Binder edits against a bacterial CBS domain-containing protein

The target is a bacterial CBS domain-containing protein.

Target sequence: MNSPVSDLLAKKSVSLLTVNPDTSVLEAVEIMNRVKVGCVMVMQDKALAGIFTERDVLRRVVAQGVDASRVAVSEVMSSQLVTIEPSTEVGHAMDIVNENKVRHLPVLEDGRLIGLISAGDLNRHLTETFRKEAGTLMSYLSGSGLEV

Starting minibinder sequence: SNEELQKEAIDLLEEIIRLIDENEELQDEAKKAAAEGEIEEVIELMEQANEILMEIRELFIEAKAVIKEMESQ

Computed backbone of the complex, before any changes:
Amino acid sequence: MNSPVSDLLAKKSVSLLTVNPDTSVLEAVEIMNRVKVGCVMVMQDKALAGIFTERDVLRRVVAQGVDASRVAVSEVMSSQLVTIEPSTEVGHAMDIVNENKVRHLPVLEDGRLIGLISAGDLNRHLTETFRKEAGTLMSYLSGSGLEV
Amino acid sequence: SNEELQKEAIDLLEEIIRLIDENEELQDEAKKAAAEGEIEEVIELMEQANEILMEIRELFIEAKAVIKEMESQ
Repeated sequence: MNSPVSDLLAKKSVSLLTVNPDTSVLEAVEIMNRVKVGCVMVMQDKALAGIFTERDVLRRVVAQGVDASRVAVSEVMSSQLVTIEPSTEVGHAMDIVNENKVRHLPVLEDGRLIGLISAGDLNRHLTETFRKEAGTLMSYLSGSGLEV
Repeated sequence: SNEELQKEAIDLLEEIIRLIDENEELQDEAKKAAAEGEIEEVIELMEQANEILMEIRELFIEAKAVIKEMESQ
């Protein structure tokens, strides 16, 4: 639970997919499908301007009847940018995900985008940690005289 | 009694393990749904998995409190 997010980044074969704000929704979706990722990062020059996700496609493009070939990602991307740092603890990152209702957390170090952590990445890591801890506590209880 | 507390802690840990298994099943289902392009299903399955993960965390807090009480006797 106290592992830093940087440990998860080190385990991922991370490819940061970026587009500029003028990229059409259709083009961004085509990239997401080709690479099989759930989002792309929207960069204005060297700054993270936003994140465009499969959730945005569902709720802001398809549900709204938007012509994906004629709309830029900047018009429909997630406008509330919630980010974390490499030192952020995994448990805290999961709290941030739950509190902010986001599925992806860009990781910034000194203002520079260095990675992306998904709610799924956090869930898998925490699940592994919880399973190990449950096993340790169960062994402890078995050794404390429960068998008598 | 100490024996009752120990049993309560074990029961809590067994429930935690059951929920961990359920959470992993949801993650596997979400992975399959993603491969099939079922984005709404992925969102729903992952939301369910996150809720279970939060329940697991609460049960750990409870289990550790029971163990601490057991050790104080």

All the structures here are computed models of the complex, and the binding outcomes are predictions from them rather than measurements.

1. D21N with L53T appears to have little effect on predicted binding, so the starting design stays. In the binder's first helix, Asn21 turns a salt bridge with target Arg131 into a hydrogen bond. In the second helix, the smaller Thr53 loses target Met94 but stays against Leu126 and Phe130 and forms a hydrogen bond to Asn123. That polar contact may make up for the lost hydrophobic surface.

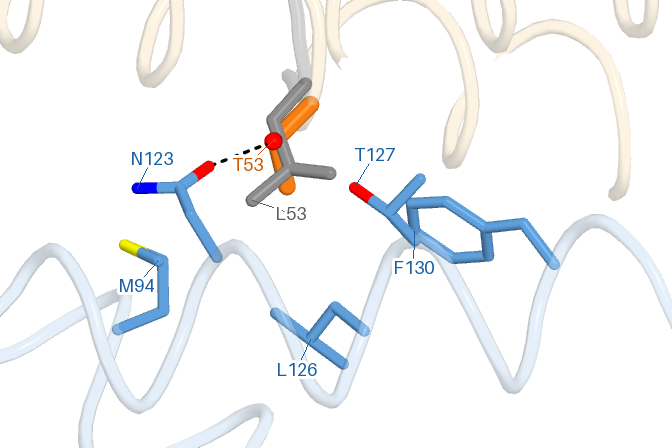
L53T beside target Met94, Asn123, Leu126, Thr127 and Phe130, with the old side chain gray, the new one orange and target residues blue. Each close-up shows one of several predicted models, with close polar atoms joined by dashes; the discussion ignores those that don't recur across predictions.

2. The N50T, M54L variant is predicted to enhance affinity, and it becomes the best design so far. Both edits are in helix 2. Met54 only grazes target Asp95 and Asn98, whereas Leu54 settles against Asn98. Thr50 gives up a hydrogen bond to target Asn123 and sits more loosely by Met94. The less flexible leucine may fit this patch better, but the two edits cannot be credited separately.

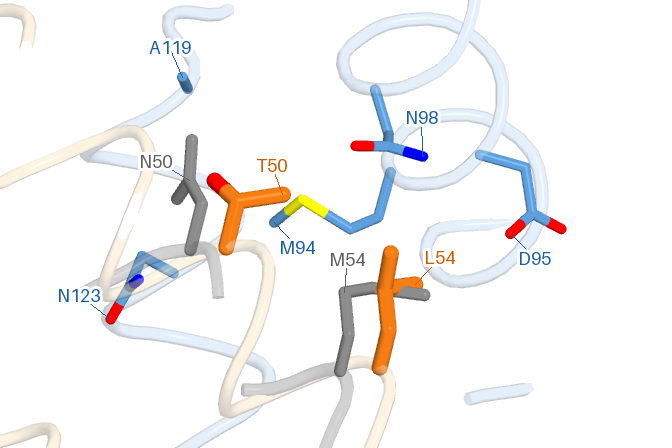
N50T and M54L with target Met94, Asp95, Asn98, Ala119 and Asn123.

3. After I17F and N23V, predicted binding remains comparable to the best design so far, and neither edit is kept. On helix 1, the larger Phe17 reaches target Ala134 and Met138, which isoleucine only brushes. Val23 trades hydrogen bonds to target Asn123 and Thr127 for nonpolar contact with Thr127. The changes may cancel, or each may matter little.

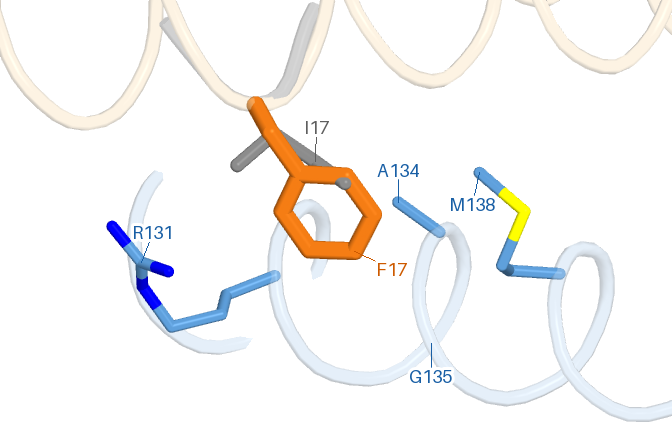
I17F near target Arg131, Ala134, Gly135 and Met138.

4. Together, N23V, E24D, L53T and F60L favor binding in the model, and all four are carried into the new best design so far. Val23 rests against target Thr127, and the shorter Asp24 keeps the salt bridge to Arg131. Thr53 contacts target Met94 and Leu126 while hydrogen bonding to Asn123, a sensible match for a partly polar patch. Leu60 holds target Phe130 and Glu133 but gives up Ala134 and Leu137. Elsewhere, binder Met46 shifts from target Asn123 to Ala119, and binder Arg57 gains target Phe130. N23V and L53T have each appeared in a neutral variant, so the gain may come from the other two edits or from the combination.

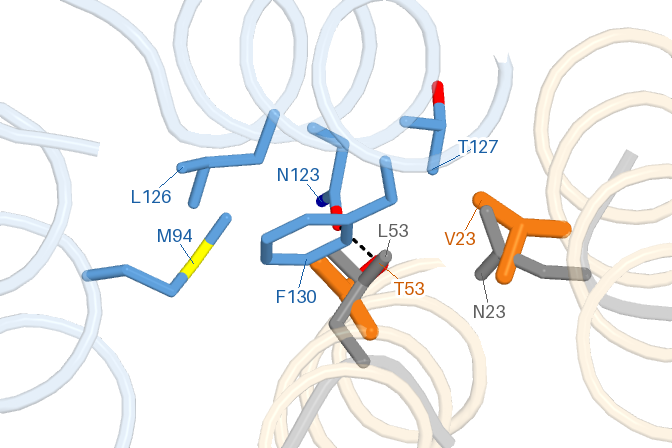
L53T and N23V among target Met94, Asn123, Leu126, Thr127 and Phe130.

5. I10V with I39N appears to impair predicted binding, and the pair is dropped. Val10 in helix 1 keeps isoleucine's contacts with target Met138 and Leu141. In helix 2, Ile39 lies against target Glu54, while Asn39 finds no stable partner. That loss is the likelier cause, although neither edit is tested alone.

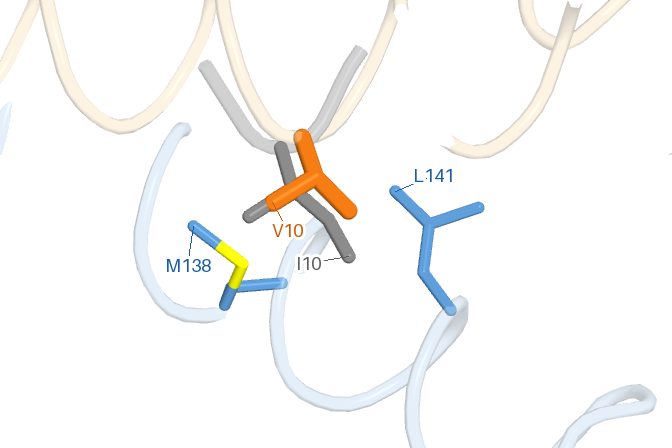
I10V next to target Met138 and Leu141.

6. The I16Y, I39R, A49L, T53I variant is predicted to reduce affinity sharply and is discarded. Ile53 still meets target Asn123 but has no hydroxyl to bond with it, Arg39 scarcely reaches target Glu54, and Leu49 adds bulk without firmer contact. Tyr16 gains a hydrogen bond to the backbone of target Phe130, yet binder Ile10 and Leu13 lose target Met138 and Ala134, respectively. The larger side chains may be disturbing how the helices seat.

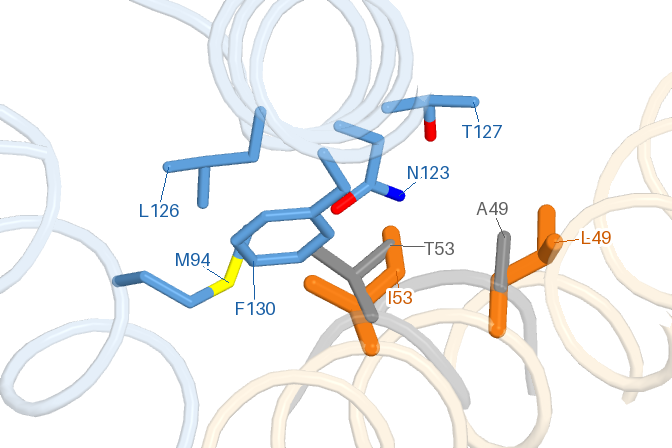
T53I and A49L with target Met94, Asn123, Leu126, Thr127 and Phe130.

7. After E3V, I16K, E47R and L54S, predicted binding deteriorates greatly, so the best design so far stands. There, Leu54 covers target Met94 and Asn98, whereas Ser54 offers only a hydrogen bond to Asn98. Binder Thr50 also switches its hydrogen bond from target Asn123 to Asn98. The other three positions have little or no target contact before or after. Losing the leucine plausibly hurts, but the contacts do not clearly explain so large a drop.

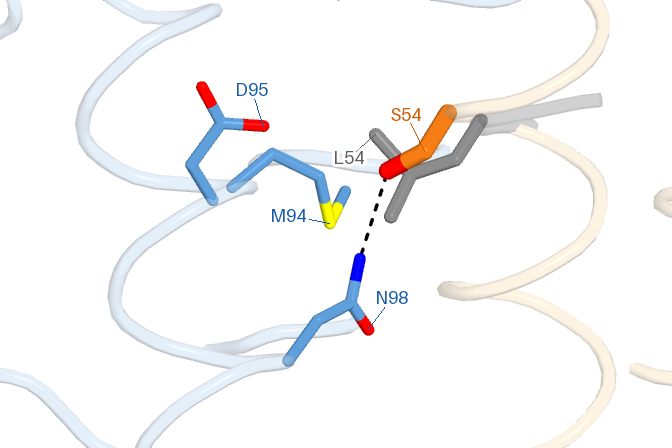
L54S beside target Met94, Asp95 and Asn98.

8. The combination of I20T, I43P, R57H and K64H disfavors binding in the model and is not kept. Thr20 hydrogen bonds to target Arg131 but loses Phe130. Pro43 loses target Arg55 and puts a poor helix former into helix 2. The histidines, shorter and mostly uncharged, give up salt bridges: position 57 with target Asp95, and position 64 with target Glu133, where a hydrogen bond remains. Any of these could contribute.

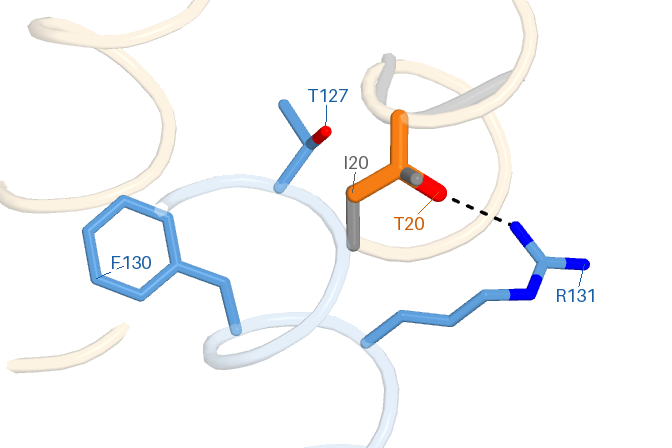
I20T with target Thr127, Phe130 and Arg131.

9. D21N, E51D, L54A and R57K together appear to weaken predicted binding, and none is retained. Ala54 is too short to reach target Met94 and only skims Asn98. Lys57 preserves the salt bridge with target Asp95 but lacks arginine's hydrogen bond to the Gly91 backbone. Asn21 and Asp51 lose salt bridges to target Arg131 and Lys101, respectively. Since D21N is tolerated in variant 1, I suspect the helix 2 edits.

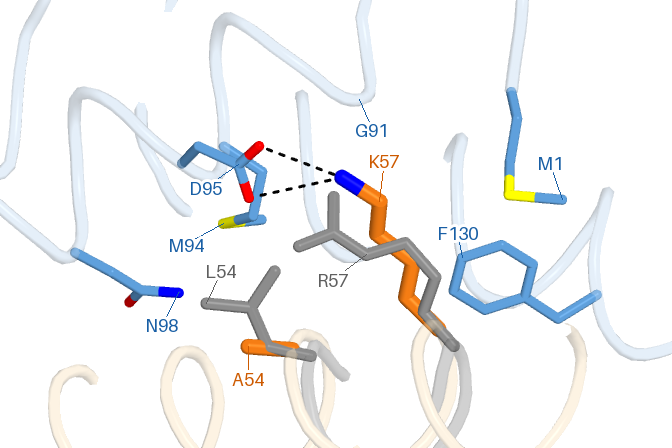
R57K and L54A among target Met1, Gly91, Met94, Asp95, Asn98 and Phe130.

10. The E3Y, I56K variant lowers predicted affinity and is set aside. Binder position 3 makes no lasting target contact with either residue. Lys56 keeps isoleucine's contact with target Phe130 and adds a hydrogen bond to Thr127, but over on helix 1, binder Ile17, Asp21 and Val23 lose their interactions with target Ala134, Arg131 and Thr127. A charge beside this hydrophobic patch may be unsettling the neighboring helix.

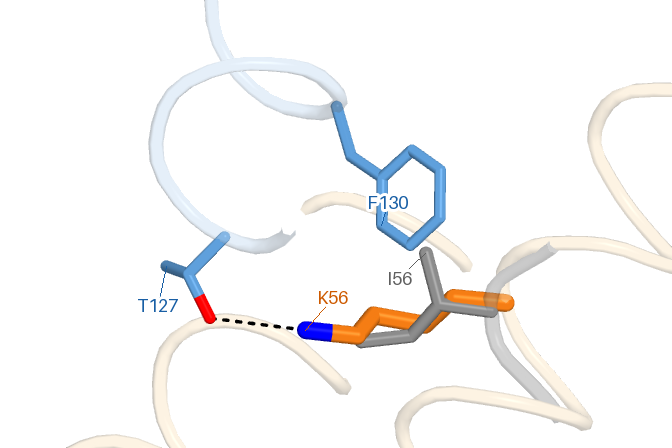
I56K next to target Thr127 and Phe130.

11. Predicted binding after I10Q, D24E, I39V and E51T stays about level, leaving the best design so far unchanged. Val39 preserves contact with target Glu54 and adds Leu58, and Glu24 still pairs with target Arg131. Gln10 lets go of target Met138, and Thr51 loses the salt bridge to target Lys101. Those interactions look dispensable, unless the gains mask their loss.

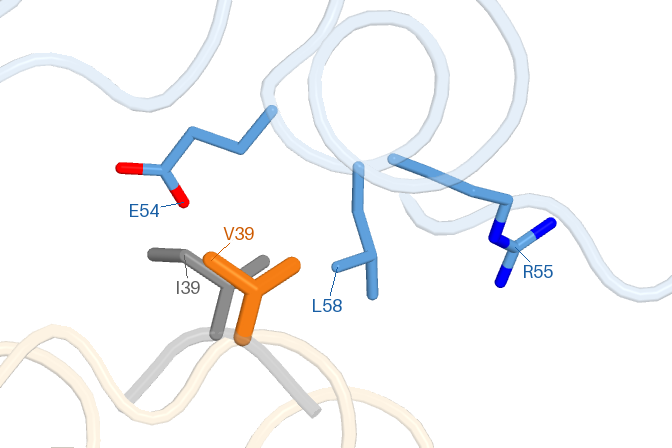
I39V near target Glu54, Arg55 and Leu58.

12. Q27L, I43V, A63V and K68R have a roughly neutral influence on modeled binding and are not carried forward. Leu27 sits more closely against target Asn123 and Arg124 than glutamine does, and Val43 keeps target Arg55 while adding Arg103. Val63 only brushes target Leu137, and position 68 stays out of contact. Extra contacts evidently need not improve the prediction.

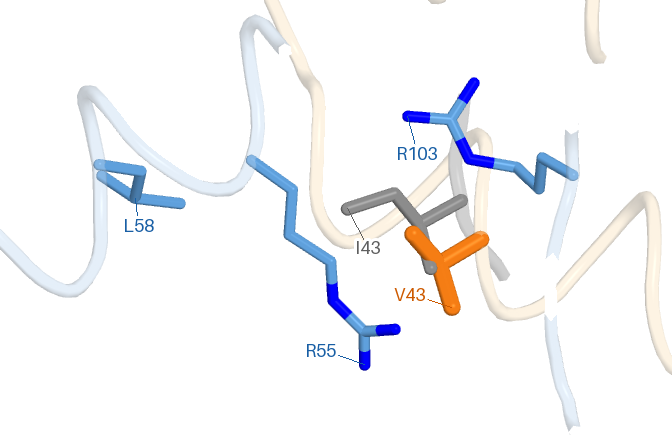
I43V with target Arg55, Leu58 and Arg103.

13. D21S, Q27M, L54D and L60M appear to impair binding in the model, so they are dropped. Asp54 replaces leucine's contact with target Met94 and Asn98 with a negative charge close to target Asp95, which is probably repulsive. Ser21 loses the salt bridge to target Arg131. Both methionines add contact, Met27 with target Gly120, Asn123 and Arg124 and Met60 with target Ala134, without rescuing the variant.

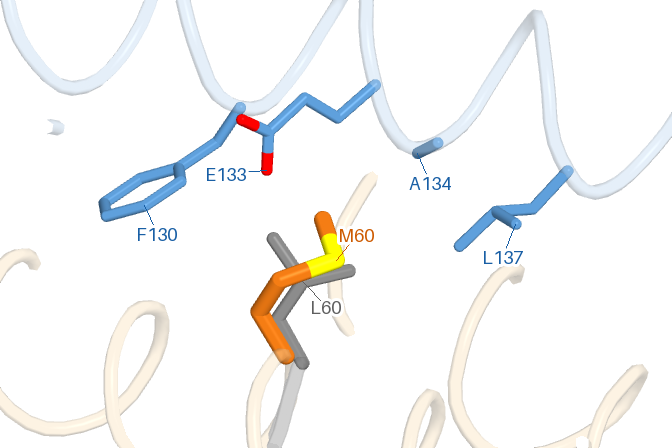
L60M beside target Phe130, Glu133, Ala134 and Leu137.

14. The I39K, I67N variant is computed to be affinity-reducing and is not adopted. Lys39 stays against target Glu54 and even forms a salt bridge with it. Near the end of helix 2, Ile67 spans target Leu137, Tyr140 and Leu141, while Asn67 retains only Leu137. A polar amide on that hydrophobic surface seems the likelier problem, though the lysine cannot be cleared.

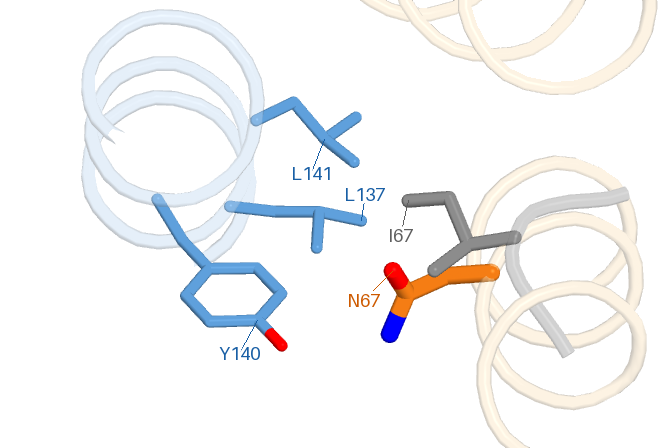
I67N with target Leu137, Tyr140 and Leu141.

15. After A9K, E40P, E51R and L60Q, predicted binding deteriorates, and the best design so far remains. Arg51 turns a salt bridge with target Lys101 into a meeting of positive charges. Variant 11 tolerates losing that bridge, so repulsion may be the greater cost. Gln60 hydrogen bonds to target Glu133 but brings a polar group up to Phe130. Pro40 keeps target Leu58 yet may strain its helix, and Lys9 gains contact with target Leu141.

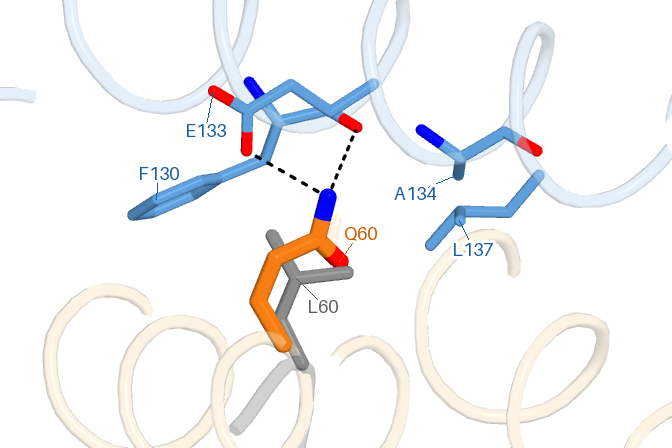
L60Q near target Phe130, Glu133, Ala134 and Leu137.

16. I39L and L54H, both in helix 2, disfavor predicted binding and are left behind. Leu39 contacts target Glu54 and Leu58, just as the tolerated Val39 does in variant 11. His54 keeps target Met94 but loses Asn98. This points to position 54, where a flat, polar ring may fill the space less well than leucine.

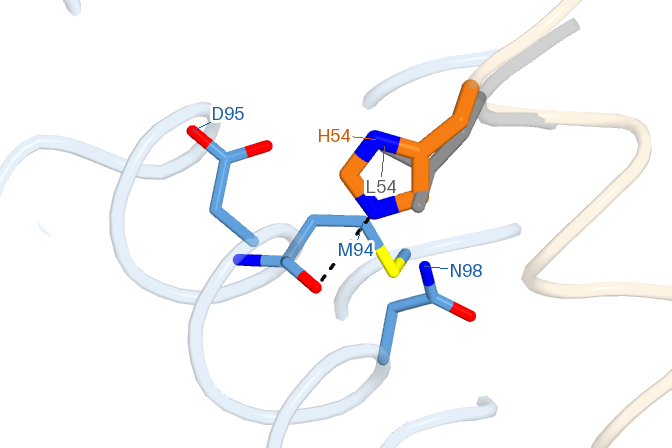
L54H beside target Met94, Asp95 and Asn98.

17. E3I, I20W, Q27E and E40V appear to impair predicted binding severely, and none is kept. Ile20 nestles among target Thr127, Phe130 and Arg131, but Trp20 holds only Arg131. Nearby, binder Asp21 loses its salt bridge to that arginine, suggesting that the indole is too bulky for the site. The other edits look milder: Ile3 grazes target Leu146, Glu27 hydrogen bonds to target Asn123, and Val40 keeps target Leu58.

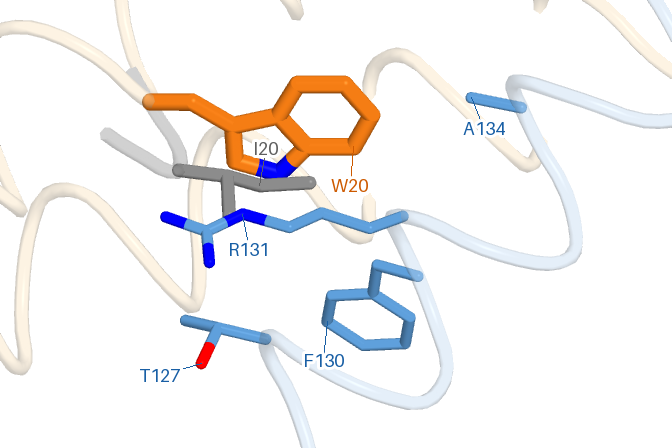
I20W with target Thr127, Phe130, Arg131 and Ala134.

18. The E14N, I20L, Q27L, K32E variant is predicted to be about affinity-neutral and does not replace the best design so far. Leu20 keeps target Thr127, Phe130 and Arg131, as suits an aliphatic side chain of isoleucine's size. Leu27 leans on target Asn123. Binder position 14 remains at the fringe of target Met138, and position 32 has no stable target contact with either charge.

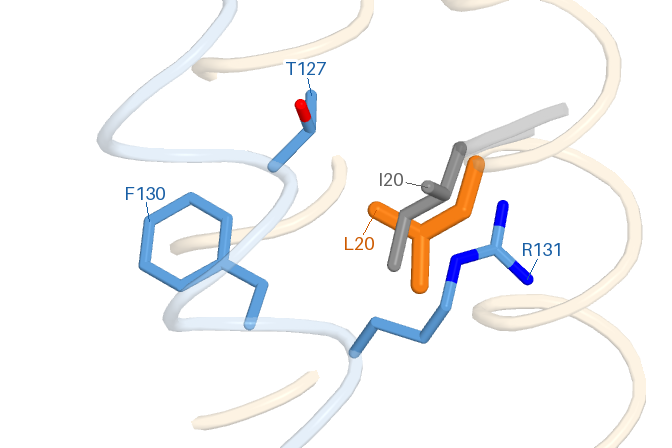
I20L next to target Thr127, Phe130 and Arg131.

19. With just I20L and Q27L, predicted binding remains comparable, and the edits are not kept. The contacts repeat those of variant 18: Leu20 preserves isoleucine's partners, binder Thr53 gains target Phe130, and binder Ile17 loses target Ala134. The match suggests that E14N and K32E together contribute little in that variant.

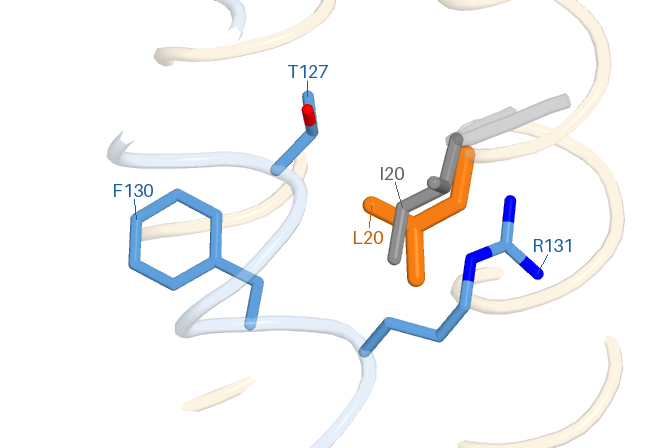
I20L among target Thr127, Phe130 and Arg131.

The best design overall is variant 4, which carries N23V, E24D, N50T, L53T, M54L and F60L. It is predicted to bind better than the starting design, and its interface is modeled with confidence.

Final sequence: SNEELQKEAIDLLEEIIRLIDEVDELQDEAKKAAAEGEIEEVIELMEQATEITLEIRELLIEAKAVIKEMESQ

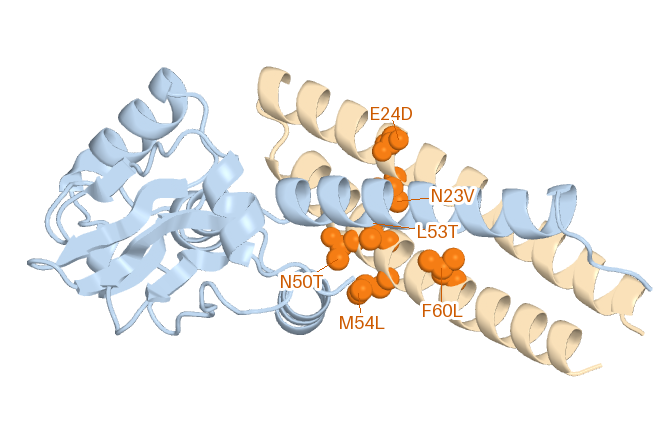
The whole final complex, with the target pale blue, the binder pale orange and side chains that differ from the start as orange spheres.

Because the edits all come in groups, what this target wants at any single position is an inference. The predictions favor medium-sized aliphatic side chains along the target's helical surface from Thr127 to Leu141. That means isoleucine or leucine at binder position 20, Ile56 and Leu60 against target Phe130, and Ile67 across target Leu137, Tyr140 and Leu141, with binder Leu13 and Met70 extending the patch. They also favor binder Leu54 over target Met94 and Asn98, since every variant that replaces it fares worse. Isoleucine or valine serves at binder positions 39 and 43.

Around these hydrophobic contacts, the favored design places small polar groups and complementary charges. Binder Thr50 and Thr53 hydrogen bond to target Asn123, acidic residues at binder positions 21 and 24 meet target Arg131, and binder Arg57 and Lys64 pair with target Asp95 and Glu133, respectively.

On the binder, the predictions argue against a bulky aromatic at position 20, small residues at 54, polar or charged replacements at 20, 54, 56, 60 and 67, and prolines in helix 2. They also disfavor placing a like charge beside target Asp95 or Lys101.